Edits to a minibinder against a salmonid fibronectin type-III domain-containing protein

Target sequence: MFPLFLPDPSRLRNMHCFPKSSSSISCSWTFPDSQWDSYTVEVRQQDSWELVYALRLARDSTLLNLENLQPHRRYSVAVRVASAGLSSPAVEENVVTMIDRE

Starting binder sequence: SLYSVEIDGQEILVSPKVLLNMARNAAKSDDVEDLKKLLEVIEENADDIKALMASDAESRDAGKEIRKYLKEKGGEGLPITDVFDVQ

Folding the sequences together gives this model.
């Protein structure tokens, strides 16, 4: 049996998240410095630590738009680079959605 | 617990609260086709959705908005459901 050892991919660079609205968040980043195939995303509501989204993004993604969130809530967005079955350390940002105006 | 929903040909996993918000927003946009898909998932998980609306005011309000839309659109091929009925 020959174990295969590959280095973990490098984490995302220059990740920044901001609220777009009372129900939406946008995040952007630059491409990793190492080989990569895709990204995995987990979004948690921070007060409860409840996982509210899990998804994968294509290799060429530098932008994540999250919709259908609740107003004035703190979310943790964690993004990992994936390559050949390996994952980078997560880059995490906390973002608070805007107040619902009416 | 996450539910699988298909958006633009891609599967995403969402919480019950996000699922309800998606359905409410589909109703507000008059997006009947997306609402039909979302209602199927909601009905498959009706016990969880009812429990959420019983325990969370924001989720209960979303359910009321969806129910109002369904009453206004009666007969447009939307599934008949009592998941959102208020006693």
């Amino acid at each position: 049996m020959f174990p295969l050892f590959l280095p973990d991919p490098s984490r995302l660079r220059n990740m920044h998240c901001f609220p777009k609205s009372s129900s939406s968040i946008s995040c952007s980043w630059t491409f990793p410095d190492s080989q990569w195939d895709s990204y995995t995303v987990e979004v948690r509501q921070q007060d409860s630590w409840e996982l509210v989204y899990a998804l994968r993004l294509a290799r060429d993604s530098t932008l994540l738009n999250l919709e259908n969130l609740q107003p004035h809530r703190r979310y943790s967005v964690a993004v990992r680079v994936a390559s050949a079955g390996l994952s980078s350390p997560a880059v995490e940002e906390n973002v608070v959605t805007m107040i619902d105006r009416e | 617990s996450l539910y699988s929903v298909e958006i633009d040909g891609q599967e995403i996993l969402v919480s019950p609260k996000v699922l309800l918000n998606m359905a409410r927003n589909a109703a507000k946009s008059d997006d009947v086709e997306d609402l039909k898909k979302l209602l199927e998932v909601i009905e498959e998980n009706a016990d969880d959705i009812k429990a959420l609306m019983a325990s969370d005011a924001e989720s209960r309000d979303a359910g009321k908005e969806i129910r109002k839309y369904l009453k206004e659109k009666g007969g447009e091929g939307l599934p008949i459901t009592d998941v959102f009925d208020v006693q």

The site comprises a target strand around L51 to R56 and a loop around N68 to P71. Binder strand 2 and the adjoining S15 pair with the target strand through backbone hydrogen bonds, while binder helices 1 and 3 meet the loop. All structures and binding outcomes here are computed, not measured. Each trial is compared with the parent, the best design up to that point.

Trial 1 makes L2A+N21D, and the binder plausibly binds the target far worse. In the parent, binder L2 rests against target L51, and binder N21 lies against target N68 and hydrogen-bonds to its backbone. The variant cannot be placed reliably. Either shortening the leucine or replacing the amide with a carboxylate could be responsible.

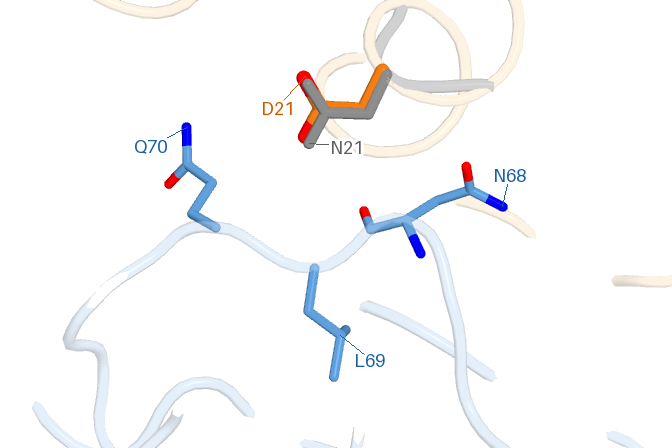
N21D near target N68, L69 and Q70, with the variant overlaid on the parent's pose, the old side chain gray, the new one orange and target residues blue. The close-ups each come from a single predicted structure, whose polar contacts are dashed; the text goes by what most predictions agree on, which may be fewer bonds.

Trial 2 makes E58Y, giving a far stronger predicted hit than the parent. In binder helix 3, E58 hydrogen-bonds to target Q70 and forms a salt bridge with R73, whereas tyrosine lies against Q70 and P71. Aromatic rings suit proline's nonpolar face, which may outweigh the lost polar bonds. Binder K17 also gains contacts with target Q45 and E50, and binder V18 with target V52. The edit is carried forward.

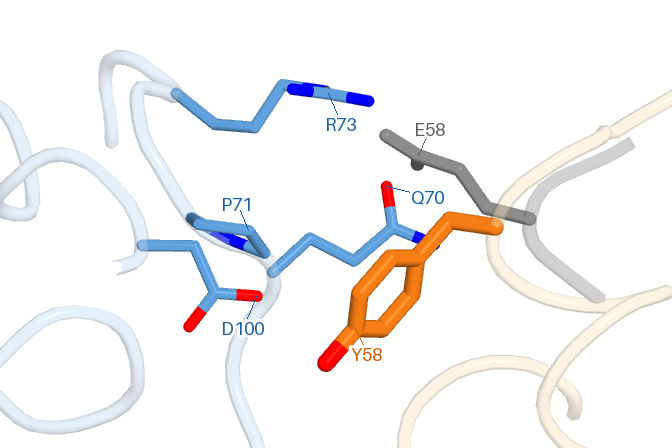
E58Y with target Q70, P71, R73 and D100.

Trial 3 swaps in Y58N, which is expected to leave a much weaker binder. The short asparagine only grazes target Q70 and misses P71. Binder L2 gains contact with target V52, but binder K17 loses its hydrogen bond to target Q45 and its salt bridge with E50. The tyrosine may therefore help seat helix 1 too.

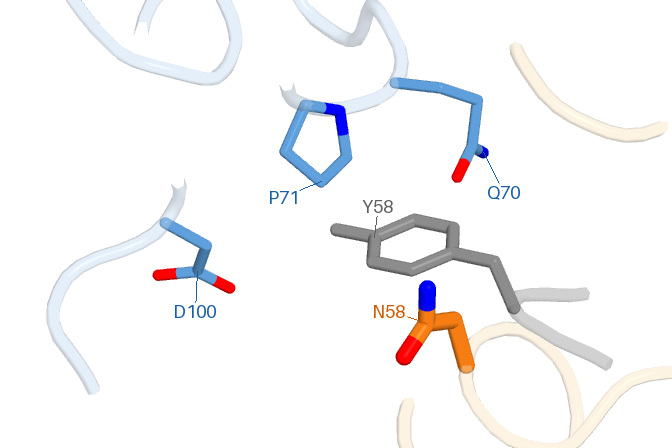
Y58N with target Q70, P71 and D100.

Trial 4 tests I7V+L13F, a variant predicted to be better able to bind. Binder position 7, in strand 1, makes no lasting target contact with either residue. In strand 2, F13 retains the leucine's backbone hydrogen bond and packing with target A54. A broader ring might cover that small side chain better, but the contacts are unchanged and neither edit is isolated. Both are carried forward.

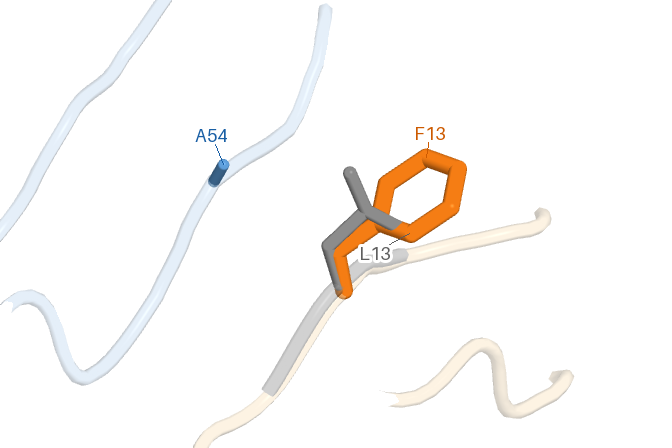
L13F with target A54.

Trial 5 introduces P16E+M22R, and the complex is expected to form about as readily. In binder helix 1, P16 skims target E50, and glutamate puts a like charge near it. R22 lies against target N68 as methionine does, and binder N21 gains a hydrogen bond to the target L69 backbone. Repulsion and new bonding may cancel, or both may be minor. The parent stays.

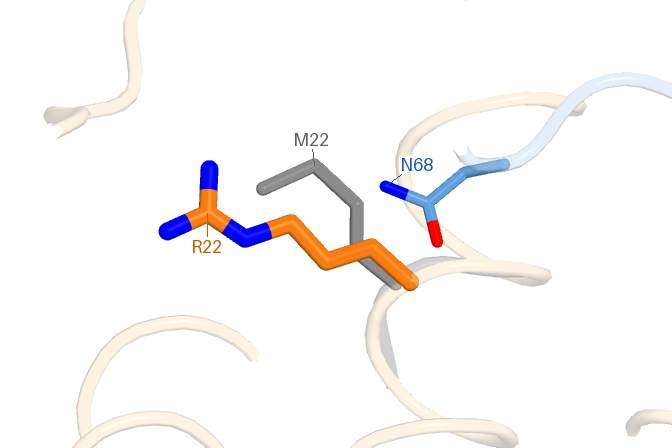
M22R with target N68.

Trial 6 makes S15D+S59K, and the binder plausibly binds far worse. Binder D15 keeps serine's backbone pairing with target V52 but brings negative charge near E50. In helix 3, lysine forfeits the hydrogen bond from binder S59 to target Q70. Binder K17 loses its target Q45 bond and E50 packing, and binder V18 leaves target V52. Repulsion, the missing serine bond or both could explain the decline.

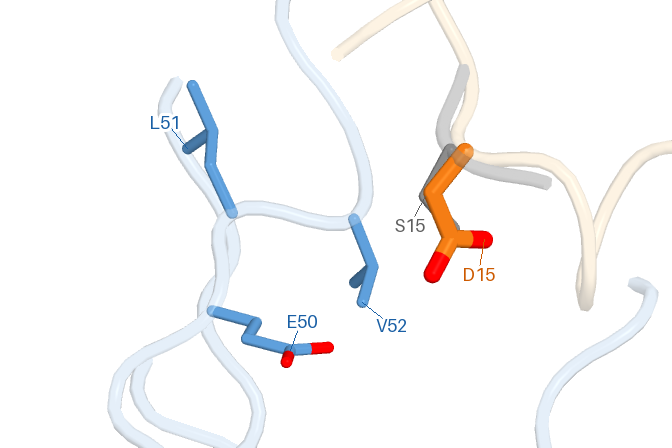
S15D with target E50, L51 and V52.

Trial 7 makes D56S+Y58H, giving a much weaker predicted hit. The binder loop residue D56 hydrogen-bonds to target Q70, and serine does not. H58 forms its own bond to Q70 but lacks the tyrosine's packing against Q70 and P71. Binder K17 again loses its target Q45 bond and E50 packing. The new bond apparently cannot offset the combined losses.

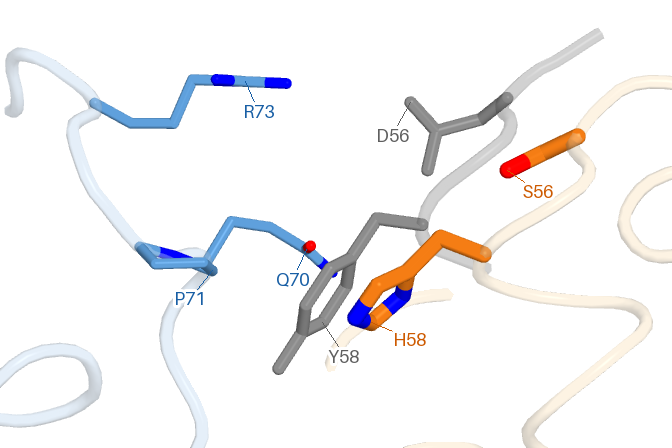
Y58H and D56S with target Q70, P71 and R73.

Trial 8 swaps in V32L, which is expected to leave an about equally good binder. Neither residue at this position in binder helix 2 contacts the target consistently, so the extra carbon probably matters little to the interface. The parent stays.

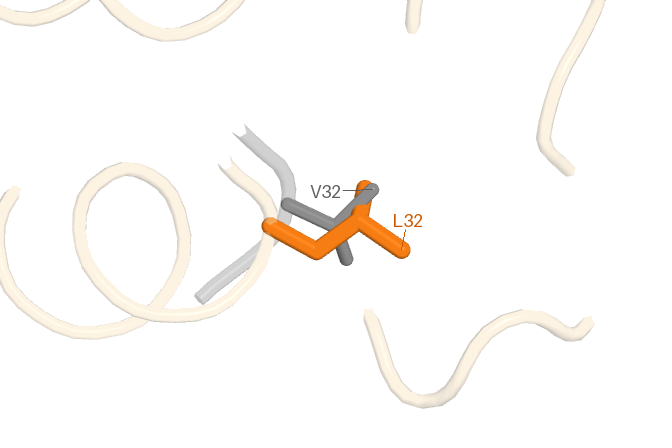
V32L, with no target residue near enough to draw.

Trial 9 tests Y58W, a variant predicted to be less able to bind. Tryptophan still lies against target Q70 but loses P71, and binder K17 loses its bonds to target Q45 and E50. The decline is milder than with asparagine, suggesting that a ring helps but that tyrosine's size and shape fit better.

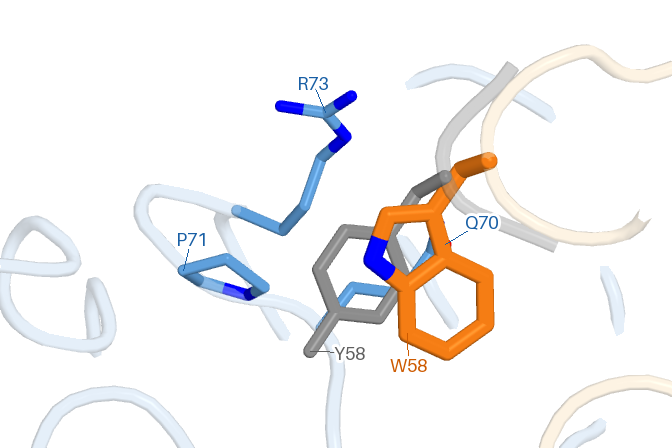
Y58W with target Q70, P71 and R73.

Trial 10 introduces F13N+K17R, and the complex is expected to form far less readily. Binder N13 keeps the backbone bond and packing with target A54. Binder R17 keeps lysine's packing and salt bridge with target E50 but drops the Q45 hydrogen bond. That loss may matter, as may placing a polar residue that favors strands poorly in strand 2.

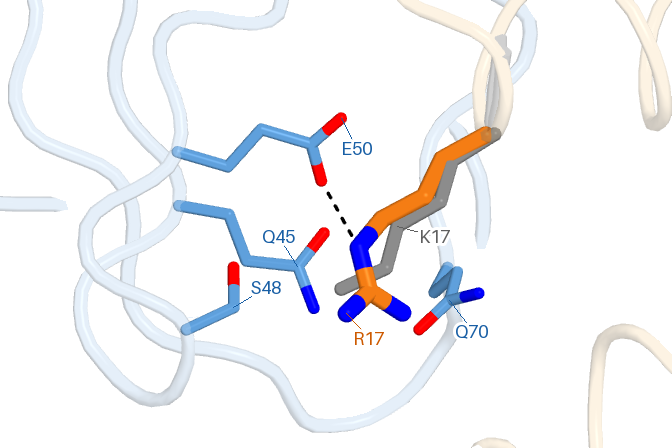
K17R with target Q45, S48, E50 and Q70.

Trial 11 makes K17Y+M22L, and the binder plausibly binds far worse. Binder Y17 abandons target Q45 and E50 for Q70, and the branched L22 only brushes target N68, which methionine lies against. Binder V18 loses target V52, while binder N21 and D56 lose their hydrogen bonds to target N68 and Q70. Losing charge at 17, reach at 22 or both may unseat helix 1.

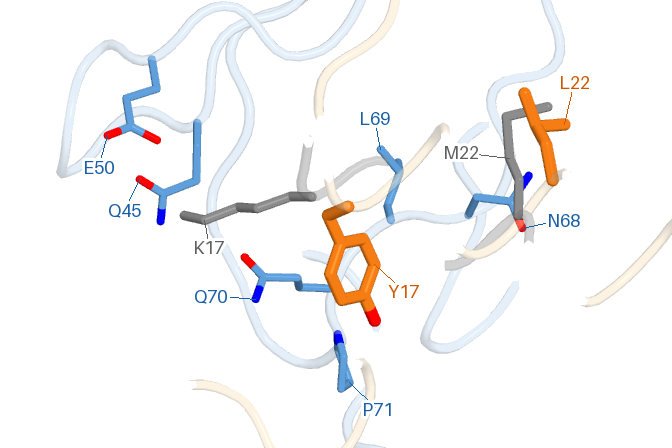
K17Y and M22L with target Q45, E50, N68, L69, Q70 and P71.

Trial 12 makes D47A+Y58D, giving a far weaker predicted hit. Binder position 47, in helix 2, has no lasting target contact before or after. D58 gives up the ring's packing and only grazes target Q70 and R73. Binder L2 gains target V52, but binder V18 loses it, and binder K17 loses its target Q45 bond and E50 packing. The resemblance to Y58N points toward position 58, although D47A may contribute.

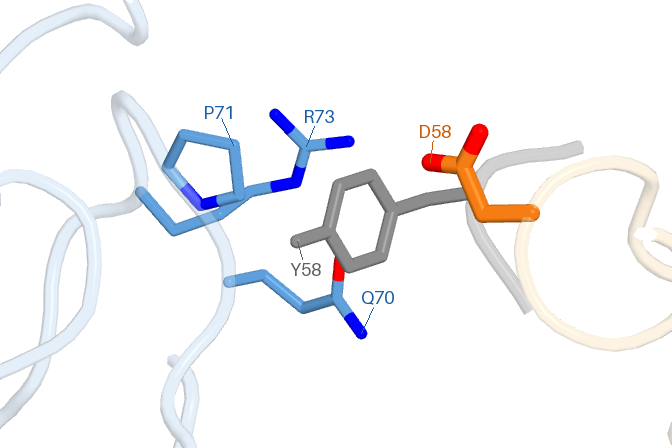
Y58D with target Q70, P71 and R73.

Trial 13 swaps in L2F+V14M, which is expected to leave a much weaker binder. The larger residues keep their predecessors' partners, binder F2 against target L51 and binder M14 against target Y53. Binder N21 also gains a bond to the target L69 backbone. These contacts do not explain the decline, though crowding beside the paired strands is possible.

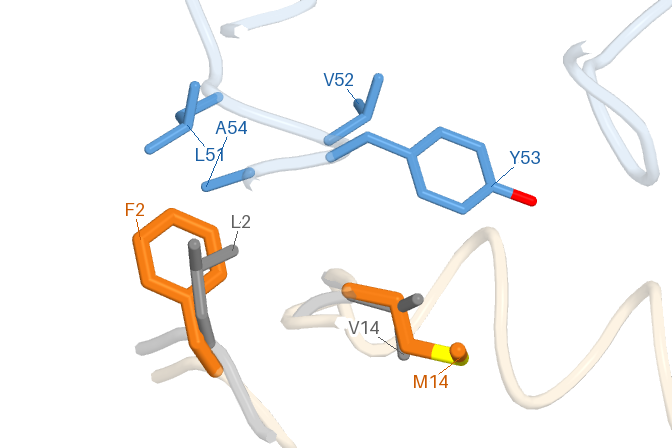
L2F and V14M with target L51, V52, Y53 and A54.

Trial 14 tests D82E, a variant predicted to be about as able to bind. The edit preserves the charge of a binder loop residue that has no persistent target contact in either form. The parent stays.

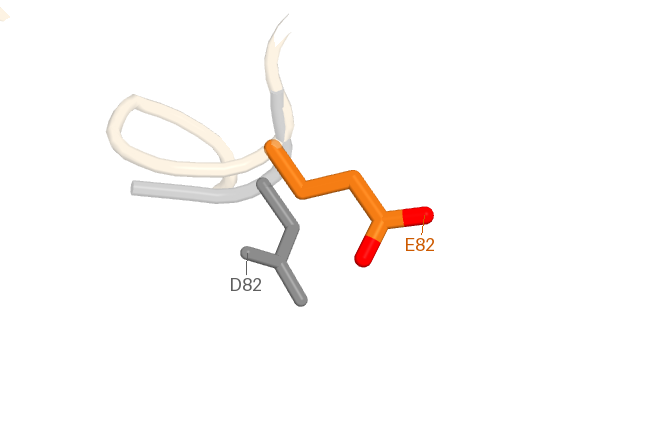
D82E, with no target residue near enough to draw.

Trial 15 introduces P16Q+V18R, and the complex is expected to form far less readily. In the parent, binder P16 skims target E50, while binder V18 nestles against target V52 and Y53. No reliable placement emerges for the variant. Forcing a long, charged arginine into that nonpolar contact is the likelier cause, though neither edit is tested alone.

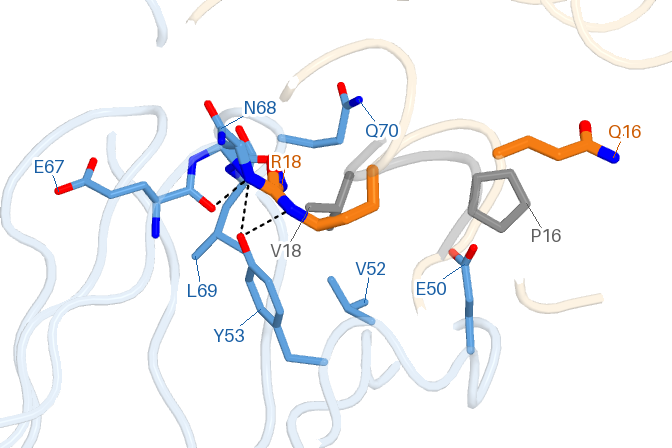
V18R and P16Q with target E50, V52, Y53, E67, N68, L69 and Q70.

Trial 16 makes P16A+L20I, and the binder plausibly binds the target better. Alanine gives up binder P16's faint contact with target E50, and binder position 20 has no lasting target contact with either residue. The contacts do not explain the gain, which might reflect a change in how helix 1 sits. Both edits are carried forward.

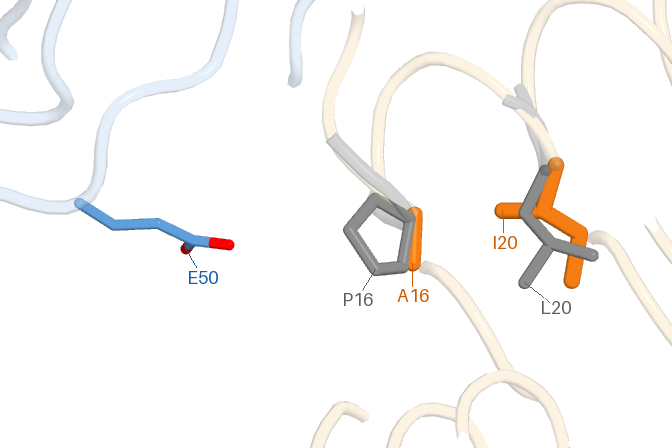
P16A and L20I with target E50.

The best design overall carries I7V+L13F+P16A+L20I+E58Y. It is predicted to bind far better than the starting binder, with a confidently modelled interface.

Final binder sequence: SLYSVEVDGQEIFVSAKVLINMARNAAKSDDVEDLKKLLEVIEENADDIKALMASDAYSRDAGKEIRKYLKEKGGEGLPITDVFDVQ

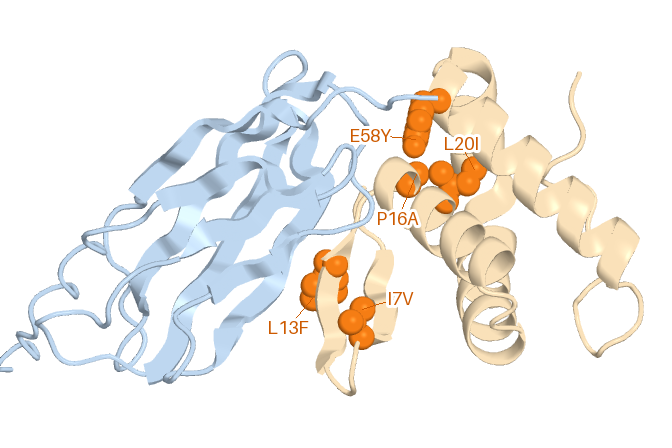
The final complex, with the target pale blue, the binder pale orange and side chains that differ from the start as orange spheres.

Against this target, the predictions favor a paired strand flanked by helix contacts. Binder F13 and S15 supply backbone bonds to target A54 and V52, while nonpolar L2, I12, V14 and V18 cover target L51, V52, Y53 and L55. In helix 1, lysine at 17 reaches both target Q45 and E50, and N21, M22 and N25 meet target N68, with arginine apparently tolerated at 22. Target Q70 takes a hydrogen bond from binder D56. The best-supported preference is tyrosine at binder position 58, against target Q70 and P71.

The predictions disfavor short polar or acidic residues at binder position 58 and, less sharply, tryptophan. On the weaker evidence of paired edits, they also argue against acid at 15 or 21, arginine at 18, asparagine at 13, replacing K17, removing the Q70 bonds of D56 or S59, and resizing L2 or V14. Conservative edits at 32 and 82, off the interface, make little predicted difference.